# Side-chain variation in a nanobody against a clostridial UPF0102 protein

## The covered surface

The nanobody covers a patch of strands, adjoining loops and the end of a helix on UPF0102 protein J0B03_01075 from Clostridia. All effects on binding described here are estimated from computed structures, and none has been tested experimentally.

Target sequence: MDRIKIGKAGEEEACGYLKNKGYTIVAQNFRCRHGEVDIVATQGEDLVFIEVKTRNNRNFGRPCEAVGWKKQRHIQKTAMFYLTKYGSVEMNVRFDVVEVEKEGIHHIENAFPYQMF

Starting nanobody: QVQLQESGGGLVQPGSSLRLSCAASGFGFKFLAMHWVRQAPGKGPEWVSSILPRPGDTNYATSVKGRFSISRDNPSKTLYLQMNSLRPEDSAVYYCAAAPPFKDVRENLDFVYRGQGTQVTVSS

Folding the sequences together gives this model.
Amino acid sequence: MDRIKIGKAGEEEACGYLKNKGYTIVAQNFRCRHGEVDIVATQGEDLVFIEVKTRNNRNFGRPCEAVGWKKQRHIQKTAMFYLTKYGSVEMNVRFDVVEVEKEGIHHIENAFPYQMF
Amino acid sequence: QVQLQESGGGLVQPGSSLRLSCAASGFGFKFLAMHWVRQAPGKGPEWVSSILPRPGDTNYATSVKGRFSISRDNPSKTLYLQMNSLRPEDSAVYYCAAAPPFKDVRENLDFVYRGQGTQVTVSS
Repeated sequence: MDRIKIGKAGEEEACGYLKNKGYTIVAQNFRCRHGEVDIVATQGEDLVFIEVKTRNNRNFGRPCEAVGWKKQRHIQKTAMFYLTKYGSVEMNVRFDVVEVEKEGIHHIENAFPYQMF
Repeated sequence: QVQLQESGGGLVQPGSSLRLSCAASGFGFKFLAMHWVRQAPGKGPEWVSSILPRPGDTNYATSVKGRFSISRDNPSKTLYLQMNSLRPEDSAVYYCAAAPPFKDVRENLDFVYRGQGTQVTVSS
């Protein structure tokens, strides 16, 4: 199984998990010139940008450290692009991480702050 | 408990105006593009108009451009269609629908949510 198929299977599992929790999936693999994000979803009044980690990194520790500051900036820029083109500045925005492991899914809400600058 | 409820349809004469409303509940209305789709008897569904989450970003089918105006009020979760200079060929059931703002729904009419419709009949 190549890494593209493994990553796609993990992302689909994340989508299923989110739907079961009452999220509406708006986009998968949303991309612009400033970056990309694995899942864009809504929950209640929140627009949620979600990074999916499909690597089993028990040796690497906690989920929060799986998304470095550079990746966070790219996701934030992608969210800014999305809001500018399709949304408004009044929308509540949240950044989540979903880790898909052999043992199950670990969902970290508000994994890093909403930083517009 | 997602609901899209259309209203404002009726029987009118050619040249008349009507304003359709669509009340939304149970989902994040402000995050989705909203659409009007119509279906006349014996015909397939036809895309009429779209509006992105920002109220100024609108698009119209060629057959209604200049006569119809779509708008939305995000606080009240309500979508509108102002229909002016109505013609007999505008007669149809009009449906309110929602989809992601980047999705082109004009060809496949693939919506996340869809209402039950309101009848508009234009006849002399």

Numbering is sequential along each chain rather than by an antibody scheme. Initially, binder K30 in CDR1 and framework K77 form salt bridges with target E45, while binder F31 lies against target T42, E45, D46, L47 and M91. CDR2 meets the helix around target Y86, and CDR3 spans the helix and strands. Each variant is made from, and compared with, the best design so far, called the template.

## The strand edge and neighboring face

D57G+V112L is predicted to improve binding. Binder position 57 has no lasting contact with either side chain. V112 grazes target T24, and the longer leucine also brushes I25. Elsewhere, binder R54 gains packing and a main-chain hydrogen bond with target Y86. Neither swap can be credited alone, and both enter the template.

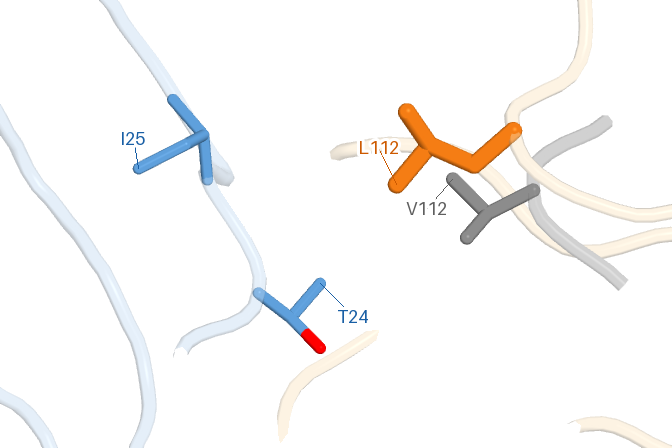
V112L beside target T24 and I25, with the old side chain gray, the new one orange and target residues blue. Each close-up shows one of several predicted models, with close polar atoms joined by dashes; the text follows the consensus of the predictions, so the two can differ.

F27Y+K30N+L52I is predicted to be tolerated, with binding about unchanged. Binder Y27 turns a glancing contact with target T24 into a backbone hydrogen bond and rests against G44, but binder N30 loses the salt bridge to target E45. Position 52 remains uninvolved. The pose shifts, engaging binder Q1 while costing F31 and R54 some contacts. Gains and losses may cancel, and the template is retained.

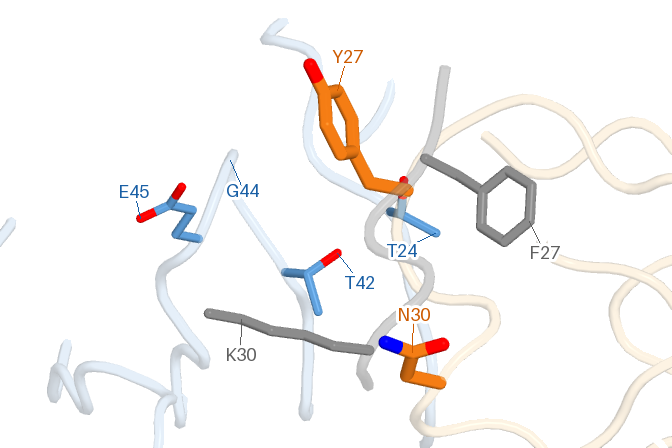
F27Y and K30N with target T24, T42, G44 and E45.

The variant G57D+F102L is predicted to be advantageous. The restored aspartate again has no stable partner. Leucine at binder position 102 keeps target F30 and Y86 but gives up the ring's packing with V26, A27 and Y82, and binder R54 loses its hold on target Y86. These losses do not explain the improvement. Both swaps carry forward.

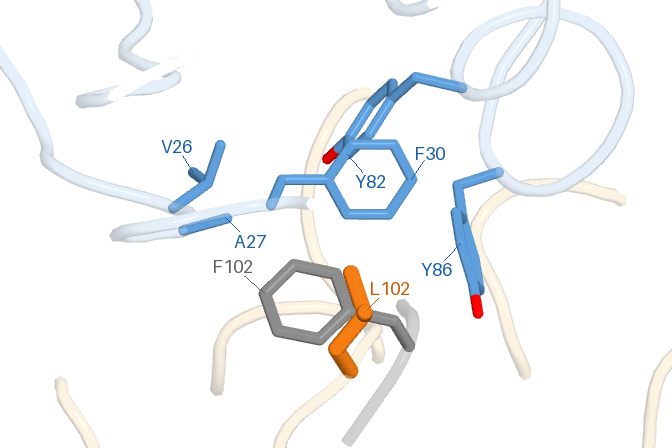
F102L among target V26, A27, F30, Y82 and Y86.

## The helix end and acidic loop

F31H+R54L+P101M is predicted to destabilize the complex severely and is set aside. The variant cannot be placed reliably, so its contacts are unknown. In the template, binder F31 covers a partly nonpolar patch, R54 skims target G87, and binder P101 meets target Y86. A more polar ring or the loss of proline's rigidity could contribute.

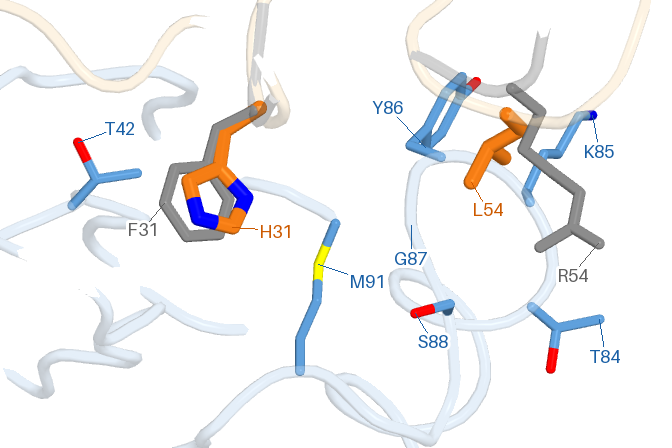
F31H and R54L overlaid on the template's pose, near target T42, T84 to S88 and M91.

With R54G+Y113F, binding is predicted to improve. Binder G54 replaces a marginal contact at target G87 with a main-chain hydrogen bond to Y86, and binder P55 settles against target K85. Glycine's flexibility may let the loop fit the helix end. Binder position 113 loses only a faint contact with target T24. This pair joins the template.

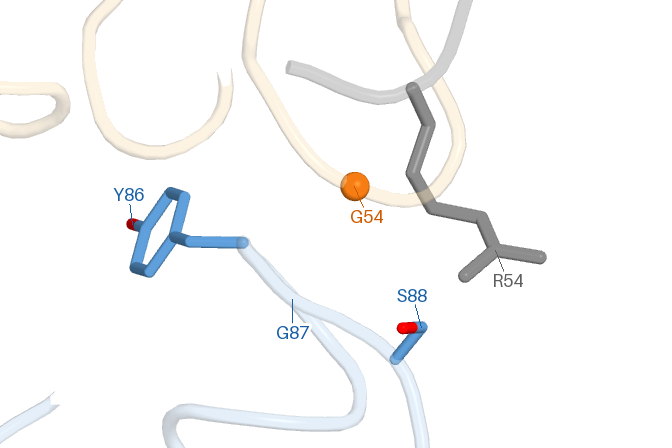
R54G beside target Y86, G87 and S88.

K30N+P53D+L112I is predicted to be highly damaging, leaving the template in place. No dependable binding geometry emerges. The swaps remove the lysine that pairs with target E45, put a charge where proline meets target Y86, and reshape a peripheral leucine. Because K30N was tolerated in another combination, P53D is a plausible but unproven cause.

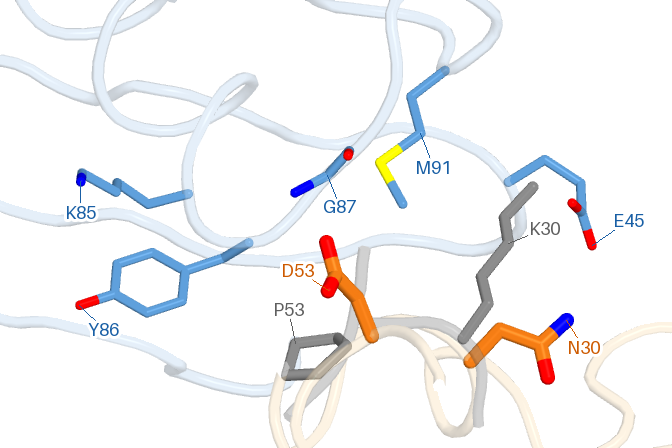
P53D and K30N overlaid on the template's pose, with target E45, K85, Y86 and M91.

K30W+L52F is predicted to impair binding greatly and is not kept. In the template, binder K30 contacts target E45 and M91, and binder L52 now leans on target Y86. Tryptophan cannot form the salt bridge, and both rings may crowd the interface, although the new pose is too uncertain to show this.

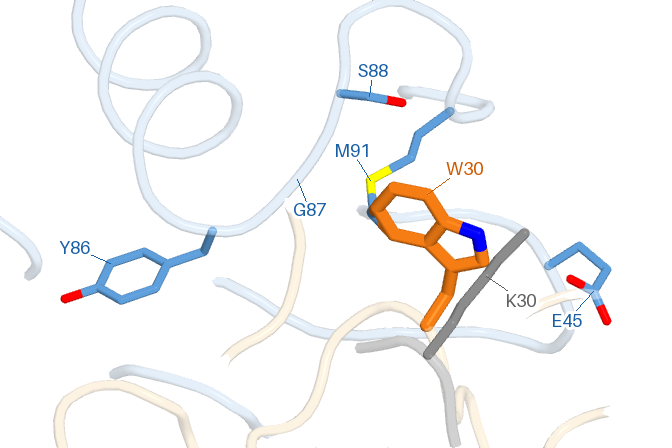
K30W with target E45, Y86, G87, S88 and M91.

For L52G+P53G+G54R, the prediction is a strongly destabilized complex, so the template stands. The glycines remove two side chains that rest on target Y86 and probably loosen CDR2. Without a credible pose, the arginine's role cannot be read.

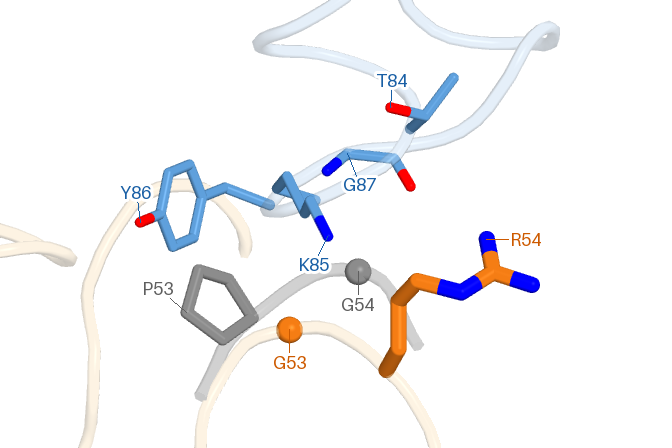
G54R and P53G overlaid on the template's pose, beside target T84 to G87.

## Around the target's aromatic residues

L52M+G54R+L102I is predicted to stabilize the complex. Binder M52 preserves packing with target Y86, and binder I102 still meets target F30 and Y86. Binder R54 exchanges glycine's main-chain bond for hydrogen bonds to the backbone of target T84 and G87, a fitting role for arginine near the exposed carbonyls of a helix end. Binder F31 gains target D46, while binder P55 leaves target K85. All three swaps pass into the template, their separate contributions unresolved.

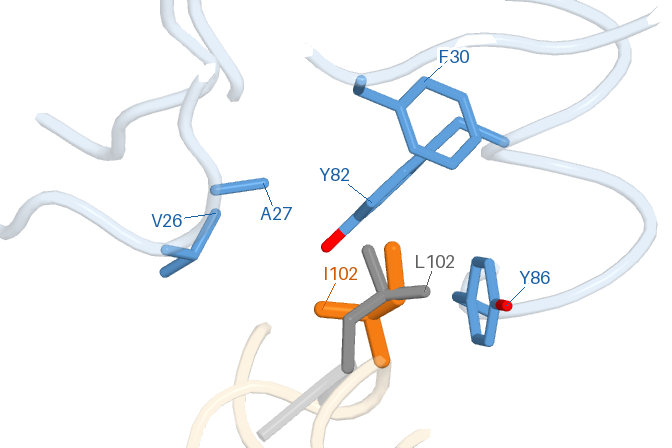
L102I among target V26, A27, F30, Y82 and Y86.

I102G+D110N+F113Y is predicted to be very damaging and is discarded. Binder G102 loses target F30 and only grazes Y86, while binder position 110 stays out of steady contact. Binder Y113 gains a hydrogen bond to target T24, which apparently cannot offset the missing hydrophobic packing.

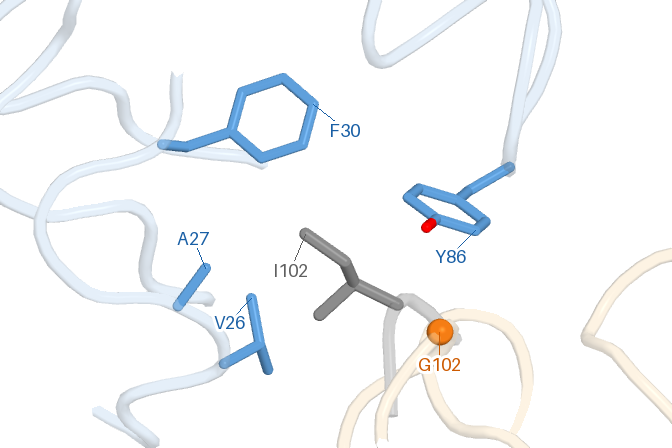
I102G with target V26, A27, F30 and Y86.

Binding is predicted to be sharply impaired by P101F+I102L, which is not adopted. Its placement is unresolved. Leucine served at binder position 102 in earlier templates, so suspicion falls on exchanging the compact proline beside target Y86 for a bulky aromatic residue.

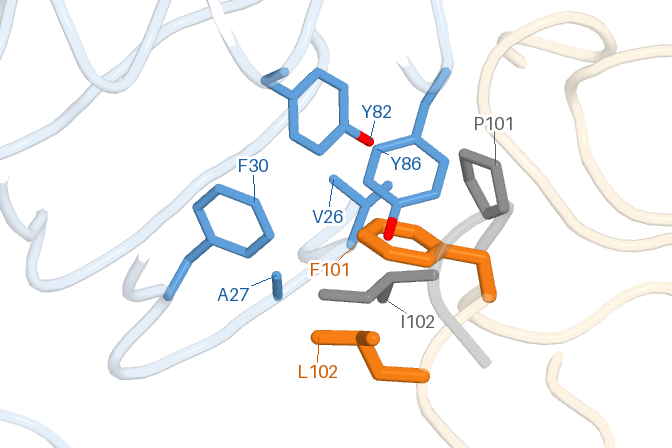
P101F and I102L with target V26, A27, F30, Y82 and Y86.

R54W+I102L is predicted to destabilize the complex greatly, and the template is unchanged. Binder L102 keeps isoleucine's partners. Tryptophan lies against target G87 and S88 and retains a hydrogen bond to the G87 backbone, but loses the one to T84. Added packing seems a poor substitute for arginine's polar contacts, though I102L may share the cost.

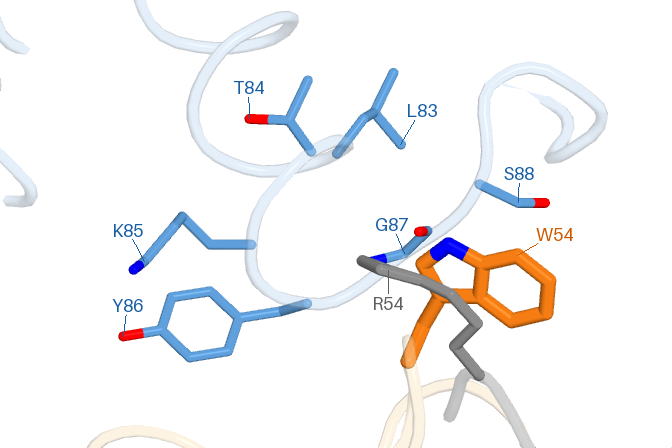
R54W beside target L83 to S88.

P101L+I102L is predicted to be severely damaging and is dropped. No trustworthy pose shows whether the contacts with target F30 and Y86 survive. Since both aliphatic and aromatic replacements of binder P101 fare poorly, proline's shape or backbone constraint may matter, although each comes with I102L.

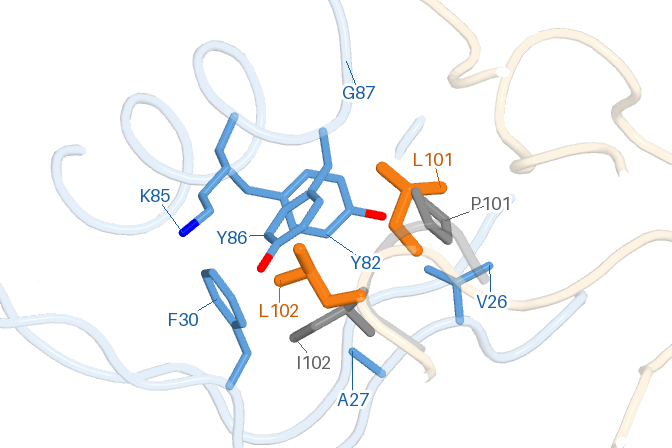
I102L and P101L overlaid on the template's pose, near target V26, F30, Y82 and Y86.

## The CDR1 patch and its neighbors

F31Y+I102L is predicted to impair binding heavily and is not carried forward. Tyrosine adds a hydroxyl to the ring that sits against target L47 and M91, where it might be crowded or lack a polar partner. The uncertain pose and the accompanying swap keep this explanation tentative.

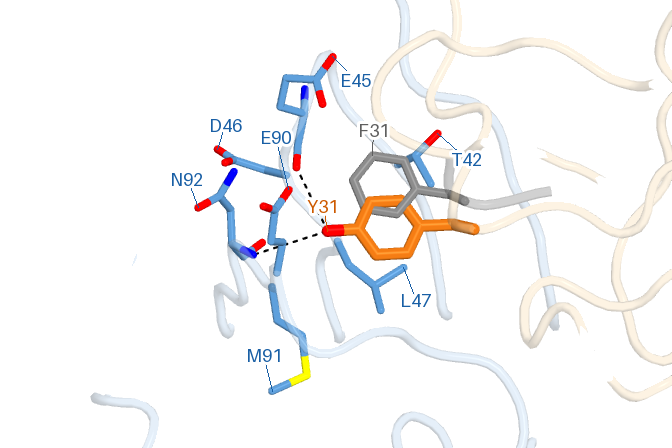
F31Y with target T42, E45, D46, L47 and M91.

A large destabilization is predicted for F31M+R54Q, so the template remains. Binder M31 reaches the same residues as phenylalanine, though perhaps less snugly than a flat ring. The shorter, neutral Q54 loses the hydrogen bonds to target T84 and G87, merely brushing G87 and S88. New packing of binder F113 against target T24 does not compensate.

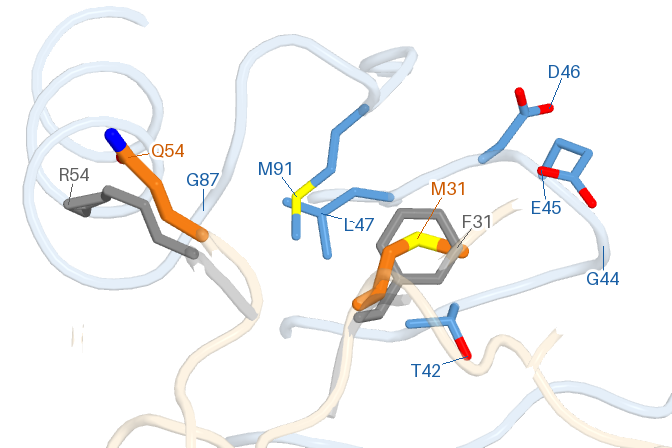
F31M and R54Q with target T42, E45, L47, G87 and M91.

K30S+R54L is predicted to be strongly damaging and is set aside. Binder S30 loses the salt bridge to target E45 and only skims M91. Binder L54 rests on target G87 and S88, but its side chain cannot donate hydrogen bonds. Either polar loss, or both, could account for the decline.

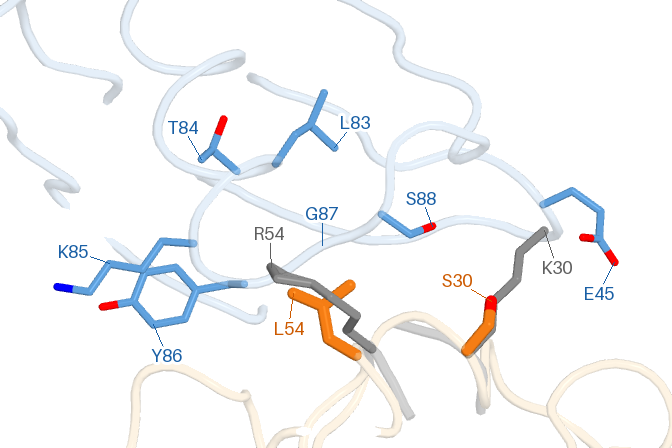
R54L and K30S with target E45 and L83 to S88.

K30L+L32K+I102V is predicted to impair binding severely and does not replace the template. The swaps remove a charged partner of target E45, introduce a charge near nonpolar target V26, and shorten the side chain facing target F30 and Y86. Each is a possible cause, with no reliable pose to distinguish them.

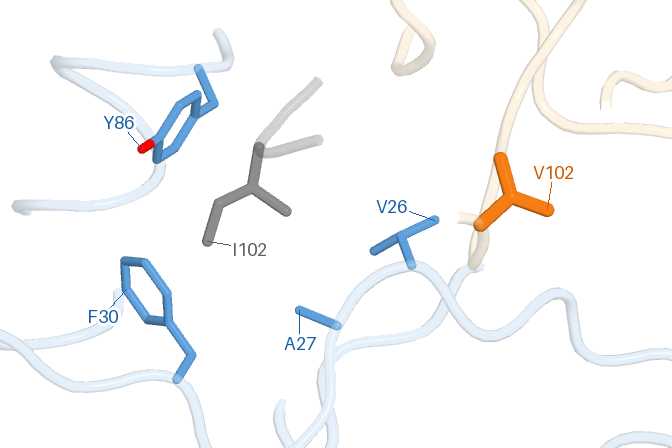
I102V overlaid on the template's pose, with target V26, A27, F30 and Y86.

## The interface as a whole

The best design is the template produced by L52M+G54R+L102I. It differs from the start by L52M+F102I+V112L+Y113F and is predicted to bind far better, with a confidently modeled interface.

Final nanobody: QVQLQESGGGLVQPGSSLRLSCAASGFGFKFLAMHWVRQAPGKGPEWVSSIMPRPGDTNYATSVKGRFSISRDNPSKTLYLQMNSLRPEDSAVYYCAAAPPIKDVRENLDFLFRGQGTQVTVSS

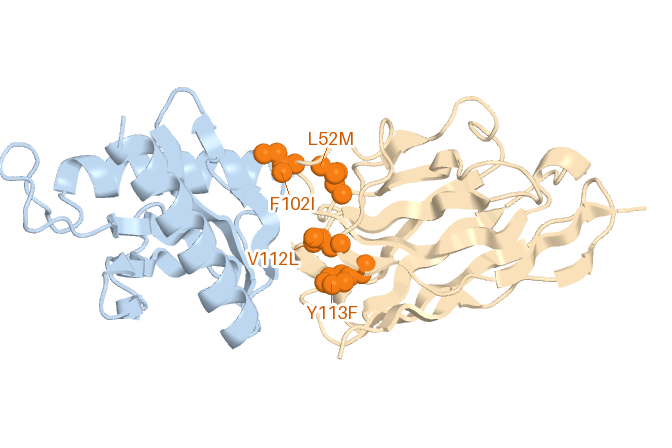
The final complex, with the target pale blue, the binder pale orange and side chains that differ from the start as orange spheres.

The predictions favor a binder that holds the acidic loop, helix end and strand face together. In CDR1, they favor K30 opposite target E45 and F31 against target T42, E45, D46, L47 and M91. In CDR2, they favor a nonpolar, nonaromatic residue such as M52 beside target Y86, a retained binder P53, and R54 bonding to the backbone of target T84 and G87. Glycine is a workable alternative at binder position 54. In CDR3, they favor P100 on target V26, binder P101 on target Y86, and isoleucine or leucine at binder position 102 against target F30 and Y86.

The models disfavor replacing binder F31, P53 or P101, removing the K30 charge without compensating contacts, placing tryptophan, leucine or glutamine at 54, and shrinking 102. Because every variant combines swaps, these preferences are inferred from the series as a whole.